The target is a DRBM domain-containing protein from Erysiphe neolycopersici, possibly just one domain of it.

Target sequence: MAGKYQVLLRILCVARGWDRPEYEIVKGNCGFYVIVVVNGYSFTGEEAYELDYAKELAAQEAYNYFK

Starting binder sequence: SEEEEEEEEEEEEEEEIEAESIEEIIADARAAGFSERQIRYLIKLFRRVKKLDRKLERSKDPRERRRIRRELKKLFHELEKFLDRVFGSSSEGG

This is the structural model for those sequences.
């Protein structure tokens, strides 16, 4: 289920003509890290216990950087 | 004329690509629980952003480019506020 920042990031990428964001899941000690790649740049969100939330954190980093 | 035909053909191809991308955005929004009215508003904002982005790519005037970037920032800010209401709606506003 996509959250707010995943939607925002998708819209931003489409508007700029970039490929869709690519999410890579990395298992950490107490949860997950997600690395999202946007236009060749990598953004790592904070570790989160829930995968969906970890994805949202990574998307937030990317969106805030490019906005 | 032939120049007019070329421009129309190029425009149609971009619209088709945008339509496919818009359908994916709609599917994501519907899965996230957006209402039909909210989806229509999202599409309206997206198309305005895309239109300005295309103008920015074609503009060679630095002053016009700066104005367009400012407008794009405003539209993304509106998108953020809209999505805040949808995802975090515990609104008490009248």
């Amino acid at each position: 289920m996509a959250g707010k920042y995943q939607v925002l990031l998708r819209i931003l990428c489409v508007a700029r003509g970039w490929d869709r964001p690519e999410y890579e899941i990395v298992k950490g000690n107490c949860g997950f890290y997600v690395i999202v790649v946007v236009n060749g740049y990598s953004f790592t969100g904070e570790e989160a216990y829930e995968l969906d939330y970890a994805k949202e954190l990574a998307a937030q980093e990317a969106y805030n950087y490019f906005k | 004329s032939e120049e007019e035909e070329e421009e129309e053909e190029e425009e149609e191809e971009e619209e088709e690509i945008e339509a496919e991308s818009i359908e994916e955005i709609i599917a994501d929004a519907r899965a996230a629980g957006f209402s039909e009215r909210q989806i229509r508003y999202l599409i309206k904002l997206f198309r305005r952003v895309k239109k300005l982005d295309r103008k920015l790519e074609r503009s060679k005037d630095p002053r016009e480019r700066r104005r367009i970037r400012r407008e794009l920032k405003k539209l993304f800010h509106e998108l953020e506020k809209f999505l805040d209401r949808v995802f975090g709606s515990s609104s008490e506003g009248g």

All structures and effects here are computed, by comparing predicted interfaces, and none is measured.

Q: The first step makes two binder substitutions, E24W and L83Q. E24 forms a salt bridge with target R10, while L83 rests against target K4, V7 and L8. How does predicted binding change?

A: It erodes sharply, and the model can no longer place the binder reliably. Losing a charge pair and putting a polar amide on a greasy patch could each be responsible. The starting design remains the parent, the best design so far.

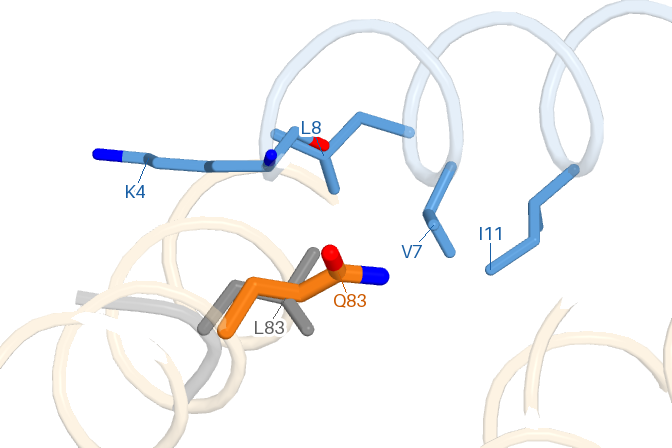
L83Q beside target K4, V7, L8 and I11, with the old side chain in gray, the new one in orange and target residues in blue. The close-ups each come from a single predicted structure, whose polar contacts are dashed; the text follows the consensus of the predictions, so the two can differ.

Q: In helix 3, F76 lies against target L12 and Y63, and E80 touches target L8 and Y63, hydrogen bonding to the latter. What do F76I and E80W do to predicted affinity?

A: It falls steeply, with no trustworthy pose, and both are dropped. Isoleucine may lack the ring's reach, or tryptophan may crowd the neighboring surface.

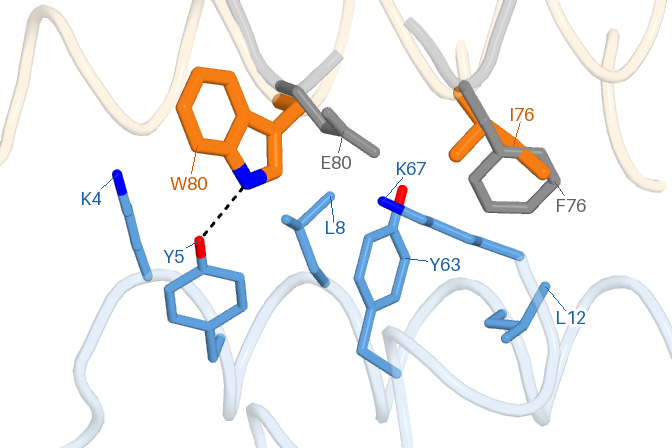
E80W and F76I with target K4, Y5, L8, L12, Y63 and K67.

Q: E9 has no lasting contact with the target, and V49, in helix 2, sits against target A15. Would an E9V, V49I variant bind better or worse than the parent?

A: Neither; the prediction is about the same, so the parent stays. V9 remains out of contact and I49 only grazes A15. Binder D53 trades its contact with A15 for a salt bridge to target R16, perhaps an even exchange.

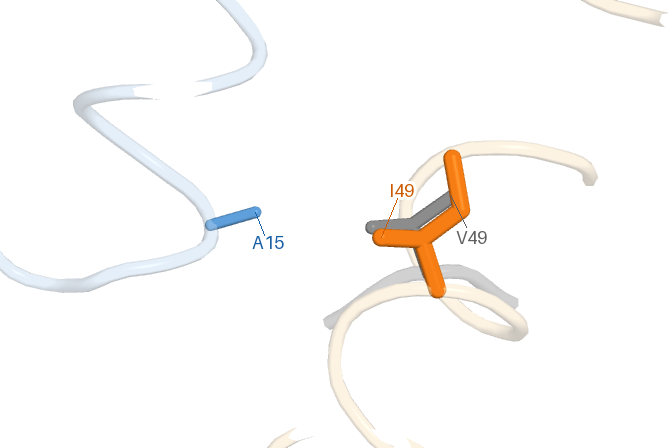
V49I next to target A15.

Q: E23 makes no steady target contact, while E80 meets target L8 and Y63. True or false: E23A with E80S costs the binder some predicted binding?

A: False; predicted binding is retained, though without a gain the pair is not kept. A23 stays clear of the target, and S80 hydrogen bonds to target K4. The glutamate's bond to Y63 appears replaceable.

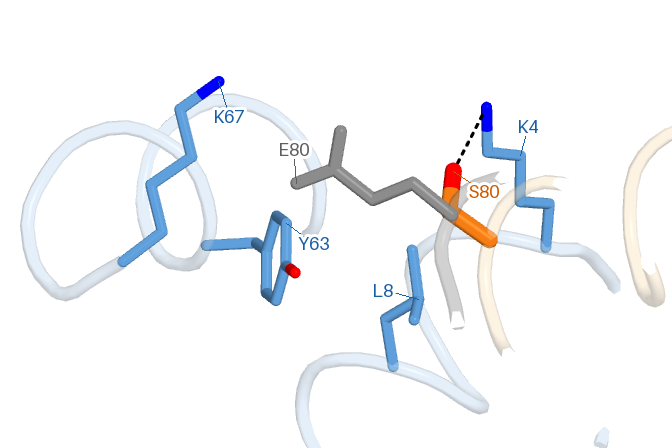
E80S among target K4, L8, Y63 and K67.

Q: In helix 2, L42 brushes target I11 and K50 brushes target V14. How do L42W and K50R change modelled binding?

A: They erode it badly and are discarded. With no reliable pose the cause is uncertain, though tryptophan may be too big for a spot so near I11.

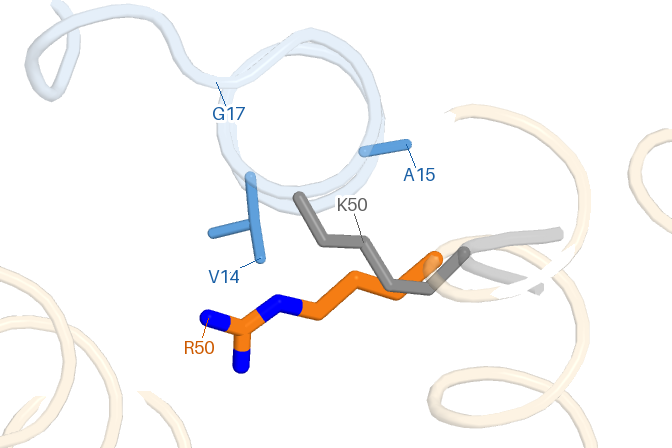
K50R near target V14, A15 and G17.

Q: I25, in helix 1, lightly touches target R10 and I11, as K50 does target V14. What happens to predicted affinity with I25M and K50H?

A: It falls, and the parent is unchanged. The binder's placement becomes uncertain, so there are no dependable contacts to explain the loss.

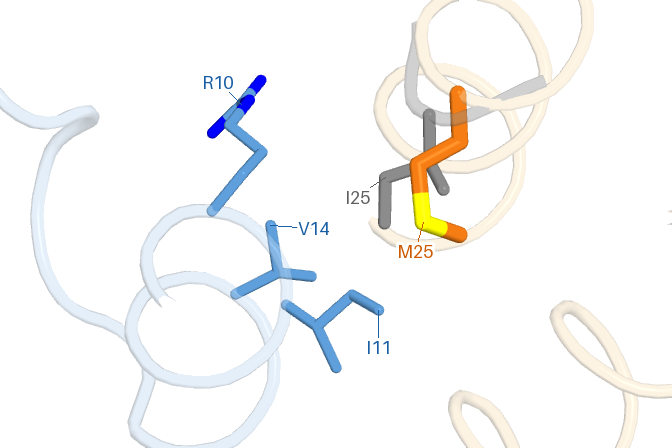
I25M laid onto the parent's pose, with target R10, I11 and V14.

Q: L79, in helix 3, leans on target I11, and its neighbor E80 reaches target L8 and Y63. Is the L79F, E80D variant expected to bind better or worse?

A: Much worse in the prediction, with no settled pose, so it is set aside. Serine was tolerated at 80, making the loss of glutamate alone an unlikely cause. The ring at 79 may fit poorly, or aspartate may hold its charge too near the hydrophobic L8.

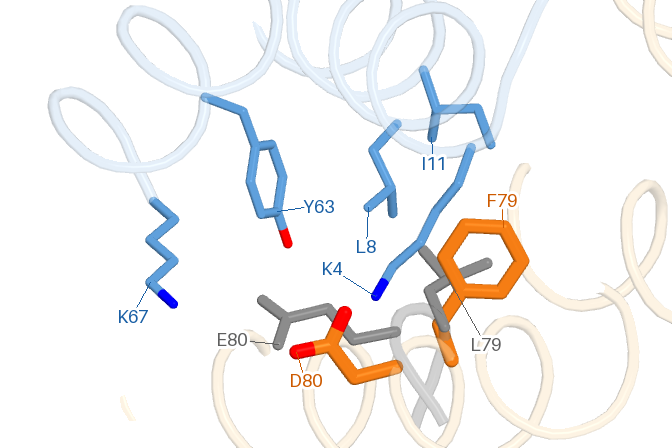
E80D and L79F laid onto the parent's pose, with target K4, L8, I11, Y63 and K67.

Q: E57, in helix 2, has no consistent target contact, and E80 still meets target L8 and Y63. True or false: E57R with E80S weakens predicted binding?

A: False; predicted binding improves, and this becomes the parent. R57 just reaches target G17, while S80 hydrogen bonds to target K4 and nestles against L8. Binder D28 also gains a salt bridge to target R10. E80S brought no gain when paired with E23A, which hints that R57 helps, although it is never tried alone.

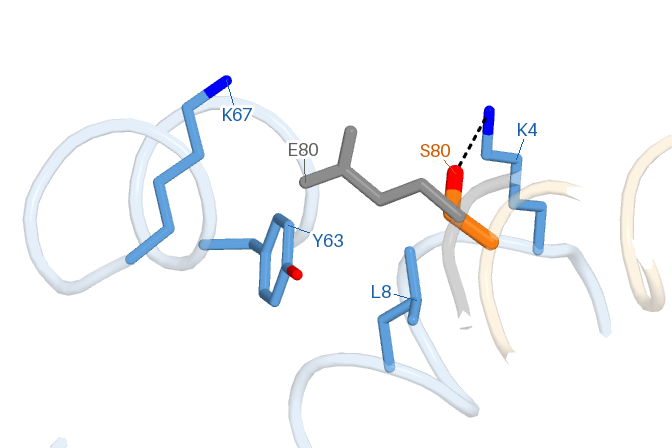
E80S with target K4, L8, Y63 and K67.

Q: R57 skims target G17, and D84, in helix 3, both touches target K4 and forms a salt bridge with it. How do R57K and D84E affect predicted binding?

A: It erodes greatly, and neither is kept. E84 preserves the K4 interactions, and K57 hydrogen bonds to the backbone of target R16. However, binder F76 loses target I11 and binder L79 loses target L8. Looser packing along helix 3 may explain why two charge-preserving substitutions cost so much.

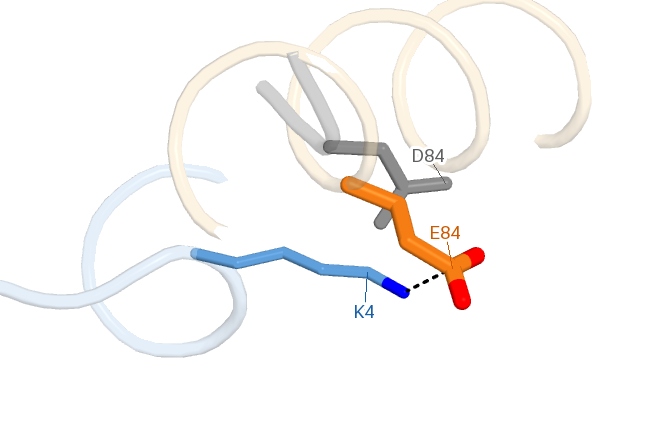
D84E beside target K4.

Q: L79 sits against target L8 and I11, and L83 against target K4, V7 and L8. Where does predicted affinity go with L79Y and L83W?

A: Far down, with no credible pose, and the parent stands. These leucines already meet the target helix closely, so there is probably little room for two large rings.

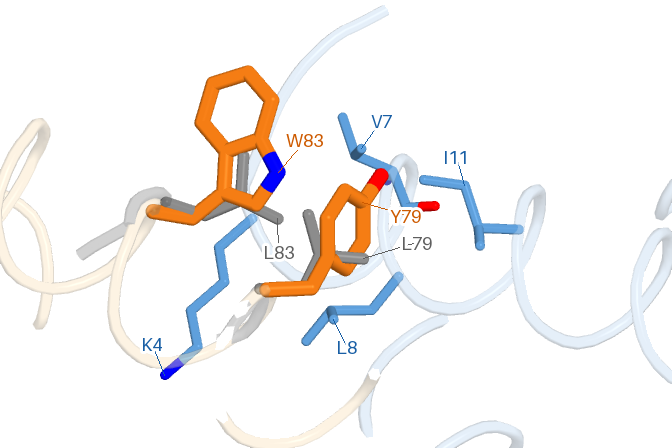
L83W and L79Y laid onto the parent's pose, with target K4, V7, L8 and I11.

Q: D53 rests on target A15, and F76 covers target I11, L12 and Y63. Would D53S with F76Y bind better or worse in the model?

A: The model ranks it worse, so it is dropped. S53 keeps the A15 contact and binder R57 gains a hydrogen bond to that residue's backbone, but Y76 holds only L12. The added hydroxyl may suit this largely hydrophobic site poorly, though the serine could share the blame.

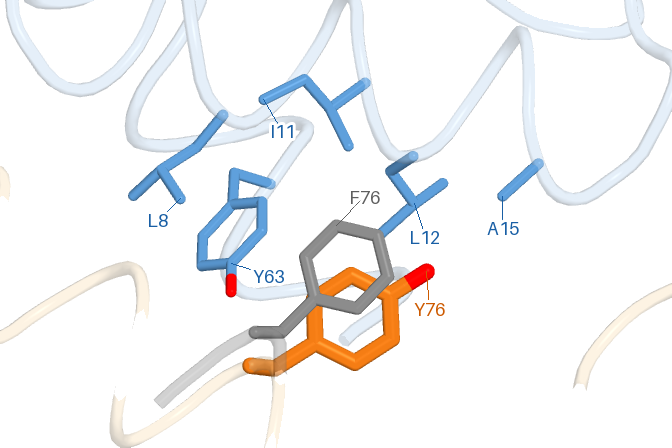
F76Y among target L8, I11, L12, A15 and Y63.

Q: D28, in helix 1, touches target M1 and pairs with target R10, while L79 meets target L8 and I11. True or false: D28W with L79M gives up predicted binding?

A: True, a great deal of it, and the pair is rejected. M79 keeps the leucine's partners. W28 lies against target A2 and V7 but cannot form the salt bridge, and binder F87 loses V7. The missing charge pair is a plausible cause.

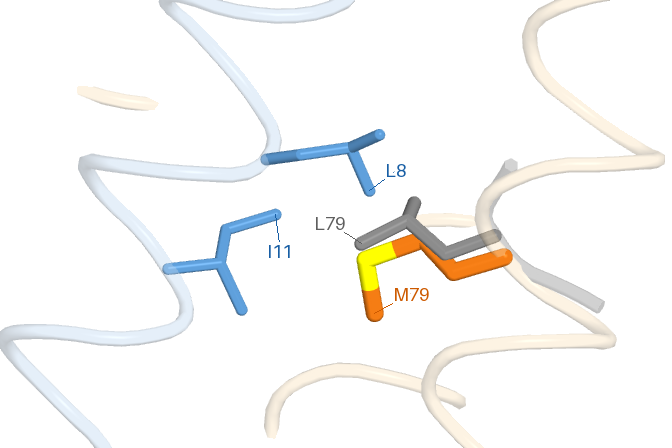
L79M against target L8 and I11.

Q: E23 is out of steady contact, while F87, at the end of helix 3, spans target A2, G3, K4 and V7. How do E23A and F87A change predicted binding?

A: It erodes, and the parent is retained. The binder shifts, and A87 offers only a backbone hydrogen bond to K4. Binder S21, I25 and D28 find new contacts, but D28 loses its salt bridge to target R10, D53 leaves target A15 and F76 leaves target I11. Since E23A was tolerated earlier, losing the ring is the likelier cause.

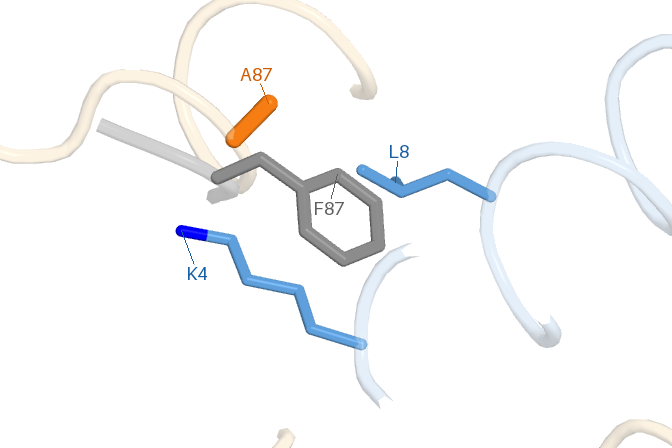
F87A, with the old binder laid onto the new pose, beside target K4 and L8.

Q: L42 faintly contacts target V7 and I11, and D53 lies on target A15. How does predicted affinity respond to L42I and D53L?

A: It plunges, leaving no dependable pose, and both are discarded. Leucine may be awkward so close to A15, or isoleucine's branching may disturb helix 2; this step cannot separate them.

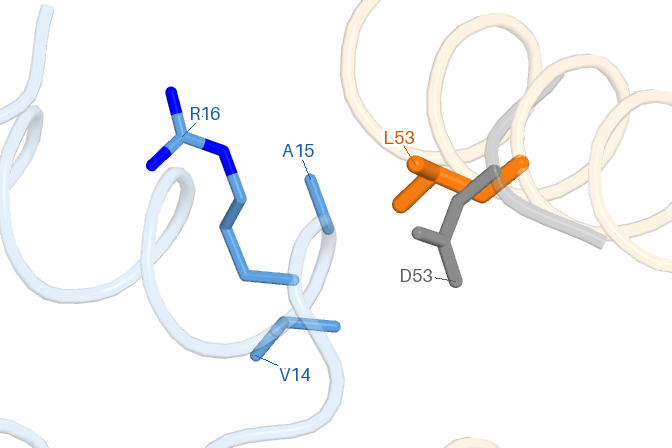
D53L laid onto the parent's pose, near target V14, A15 and R16.

Q: L42 is at the fringe of target V7 and I11, while L79 presses on target L8 and I11. Should L42N with L79A bind better or worse?

A: Far worse, by prediction, and the pose is uncertain, so the parent stays. Both substitutions strip hydrophobic surface from around I11, which may weaken the binder's own core as well.

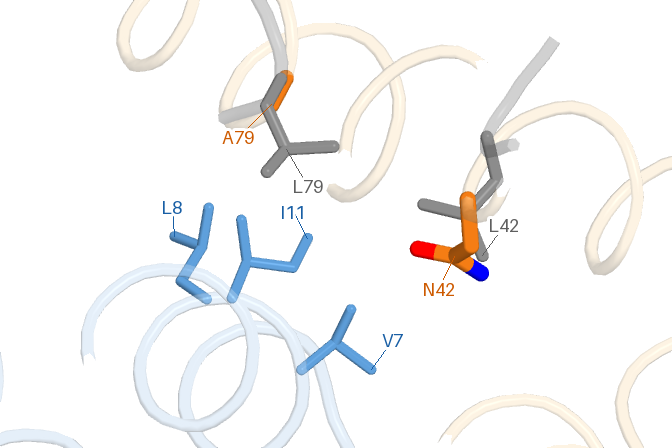
L79A and L42N with target V7, L8 and I11.

Q: I25 makes glancing contact with target R10 and I11, and K50 now lies against target V14. True or false: I25F with K50I loses predicted binding?

A: False; it gains predicted binding and becomes the parent. F25 spreads across target M1, V7, R10 and I11, whereas I50 only brushes target V14 and A15. A broad, rigid ring seems to fill space that isoleucine left open, something flexible methionine may not have managed. I50 also removes a charge beside a hydrophobic patch, so either substitution could contribute.

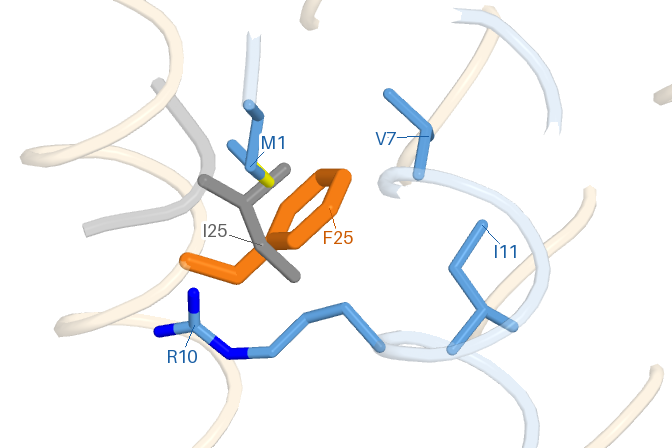
I25F against target M1, V7, R10 and I11.

Q: A32, in helix 1, just reaches target M1. D53 touches target A15 and, in this parent, forms a salt bridge with target R16. How do A32D and D53G change modelled binding?

A: They boost it, and both carry forward. D32 settles against target M1 and A2, while G53 gives up the salt bridge and hardly meets A15. Binder L45 and V49 gain contact with target I11, and V49 with A15, although binder S21 loses target V14 and F87 loses target V7. Removing the side chain at 53 may let helix 2 sit closer, but the credit cannot be divided.

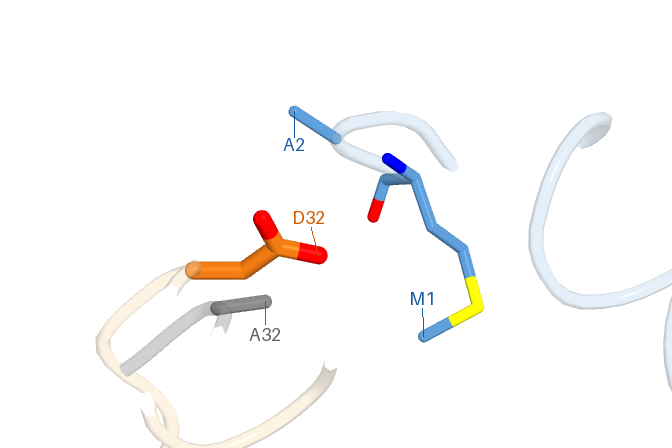
A32D beside target M1 and A2.

Q: A29 grazes target M1, and L42 now has no steady target contact. What do A29M and L42F do to predicted affinity?

A: It holds steady, and the parent is kept. M29 meets M1 and F42 meets target V7 and I11, with further contacts from binder E24, F34 and R57. But binder D28 loses its salt bridges to target R10 and R20, and L45 leaves I11. The gains and losses appear to cancel.

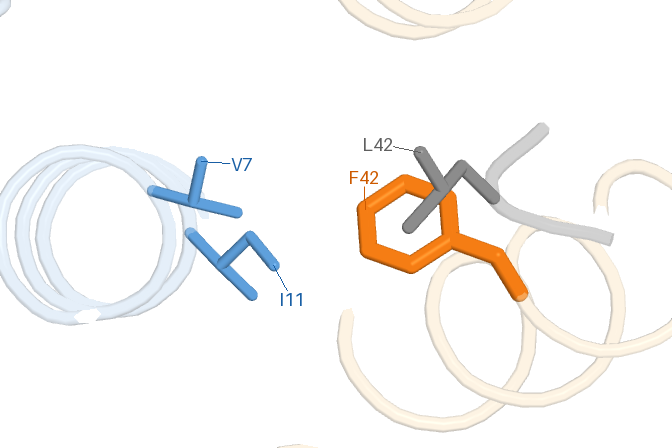
L42F next to target V7 and I11.

Q: E24 forms salt bridges with target R10 and R20, and F76 covers target I11, L12, A15 and Y63. Would E24K with F76D bind better or worse than the parent?

A: It is predicted to be far worse and is not kept. K24 puts a positive charge near R20, and D76 makes only a hydrogen bond to Y63. Charge repulsion and lost hydrophobic packing probably both hurt.

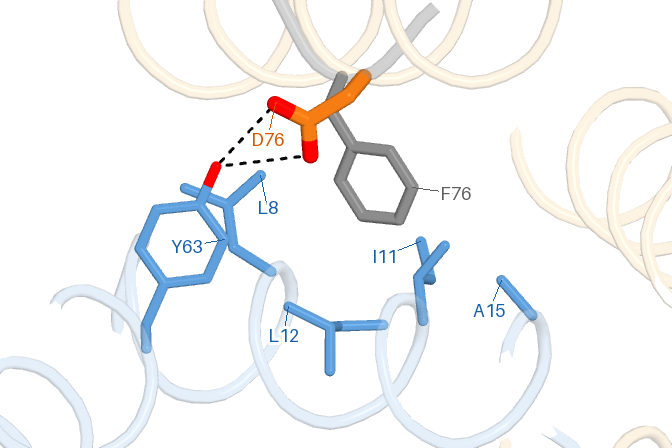
F76D among target L8, I11, L12, A15 and Y63.

The best design overall carries I25F, A32D, K50I, D53G, E57R and E80S. Its modelled interface is confident, and its predicted binding is far better than that of the start.

Final binder sequence: SEEEEEEEEEEEEEEEIEAESIEEFIADARADGFSERQIRYLIKLFRRVIKLGRKLRRSKDPRERRRIRRELKKLFHELSKFLDRVFGSSSEGG

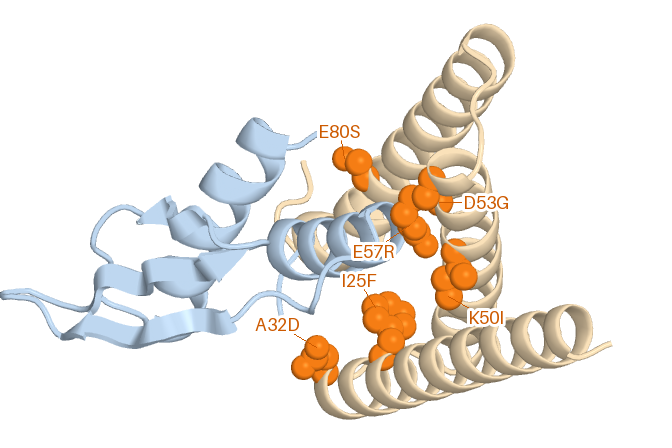
The final complex, with the target in pale blue, the binder in pale orange and side chains that differ from the start as orange spheres.

The predictions favor a binder that closely covers the hydrophobic stripe of target V7, L8, I11, L12, V14 and A15. Phenylalanines at binder positions 25, 46, 76 and 87 supply broad nonpolar faces, with F76 also reaching target Y63 and F87 the target's N-terminal end. Leucines at 79 and 83 sit in the middle, supported by L45, V49 and I50.

Around that stripe, the predictions favor acidic binder residues facing the target's positive charges: E24 and D28 for R10 and R20, and D84 for K4. The best design also has small residues at 53 and 80, D32 against target M1 and A2, and R57 hydrogen bonding to the backbone of target A15.

The changes to avoid, bearing in mind that all were tried in pairs, are removing or reversing the acids at 24 and 28, replacing the phenylalanine at 76 or 87, and swapping the leucine at 79 or 83 for something bulkier, smaller or more polar. Extra contacts seem to bring little predicted benefit when they displace salt bridges or existing packing.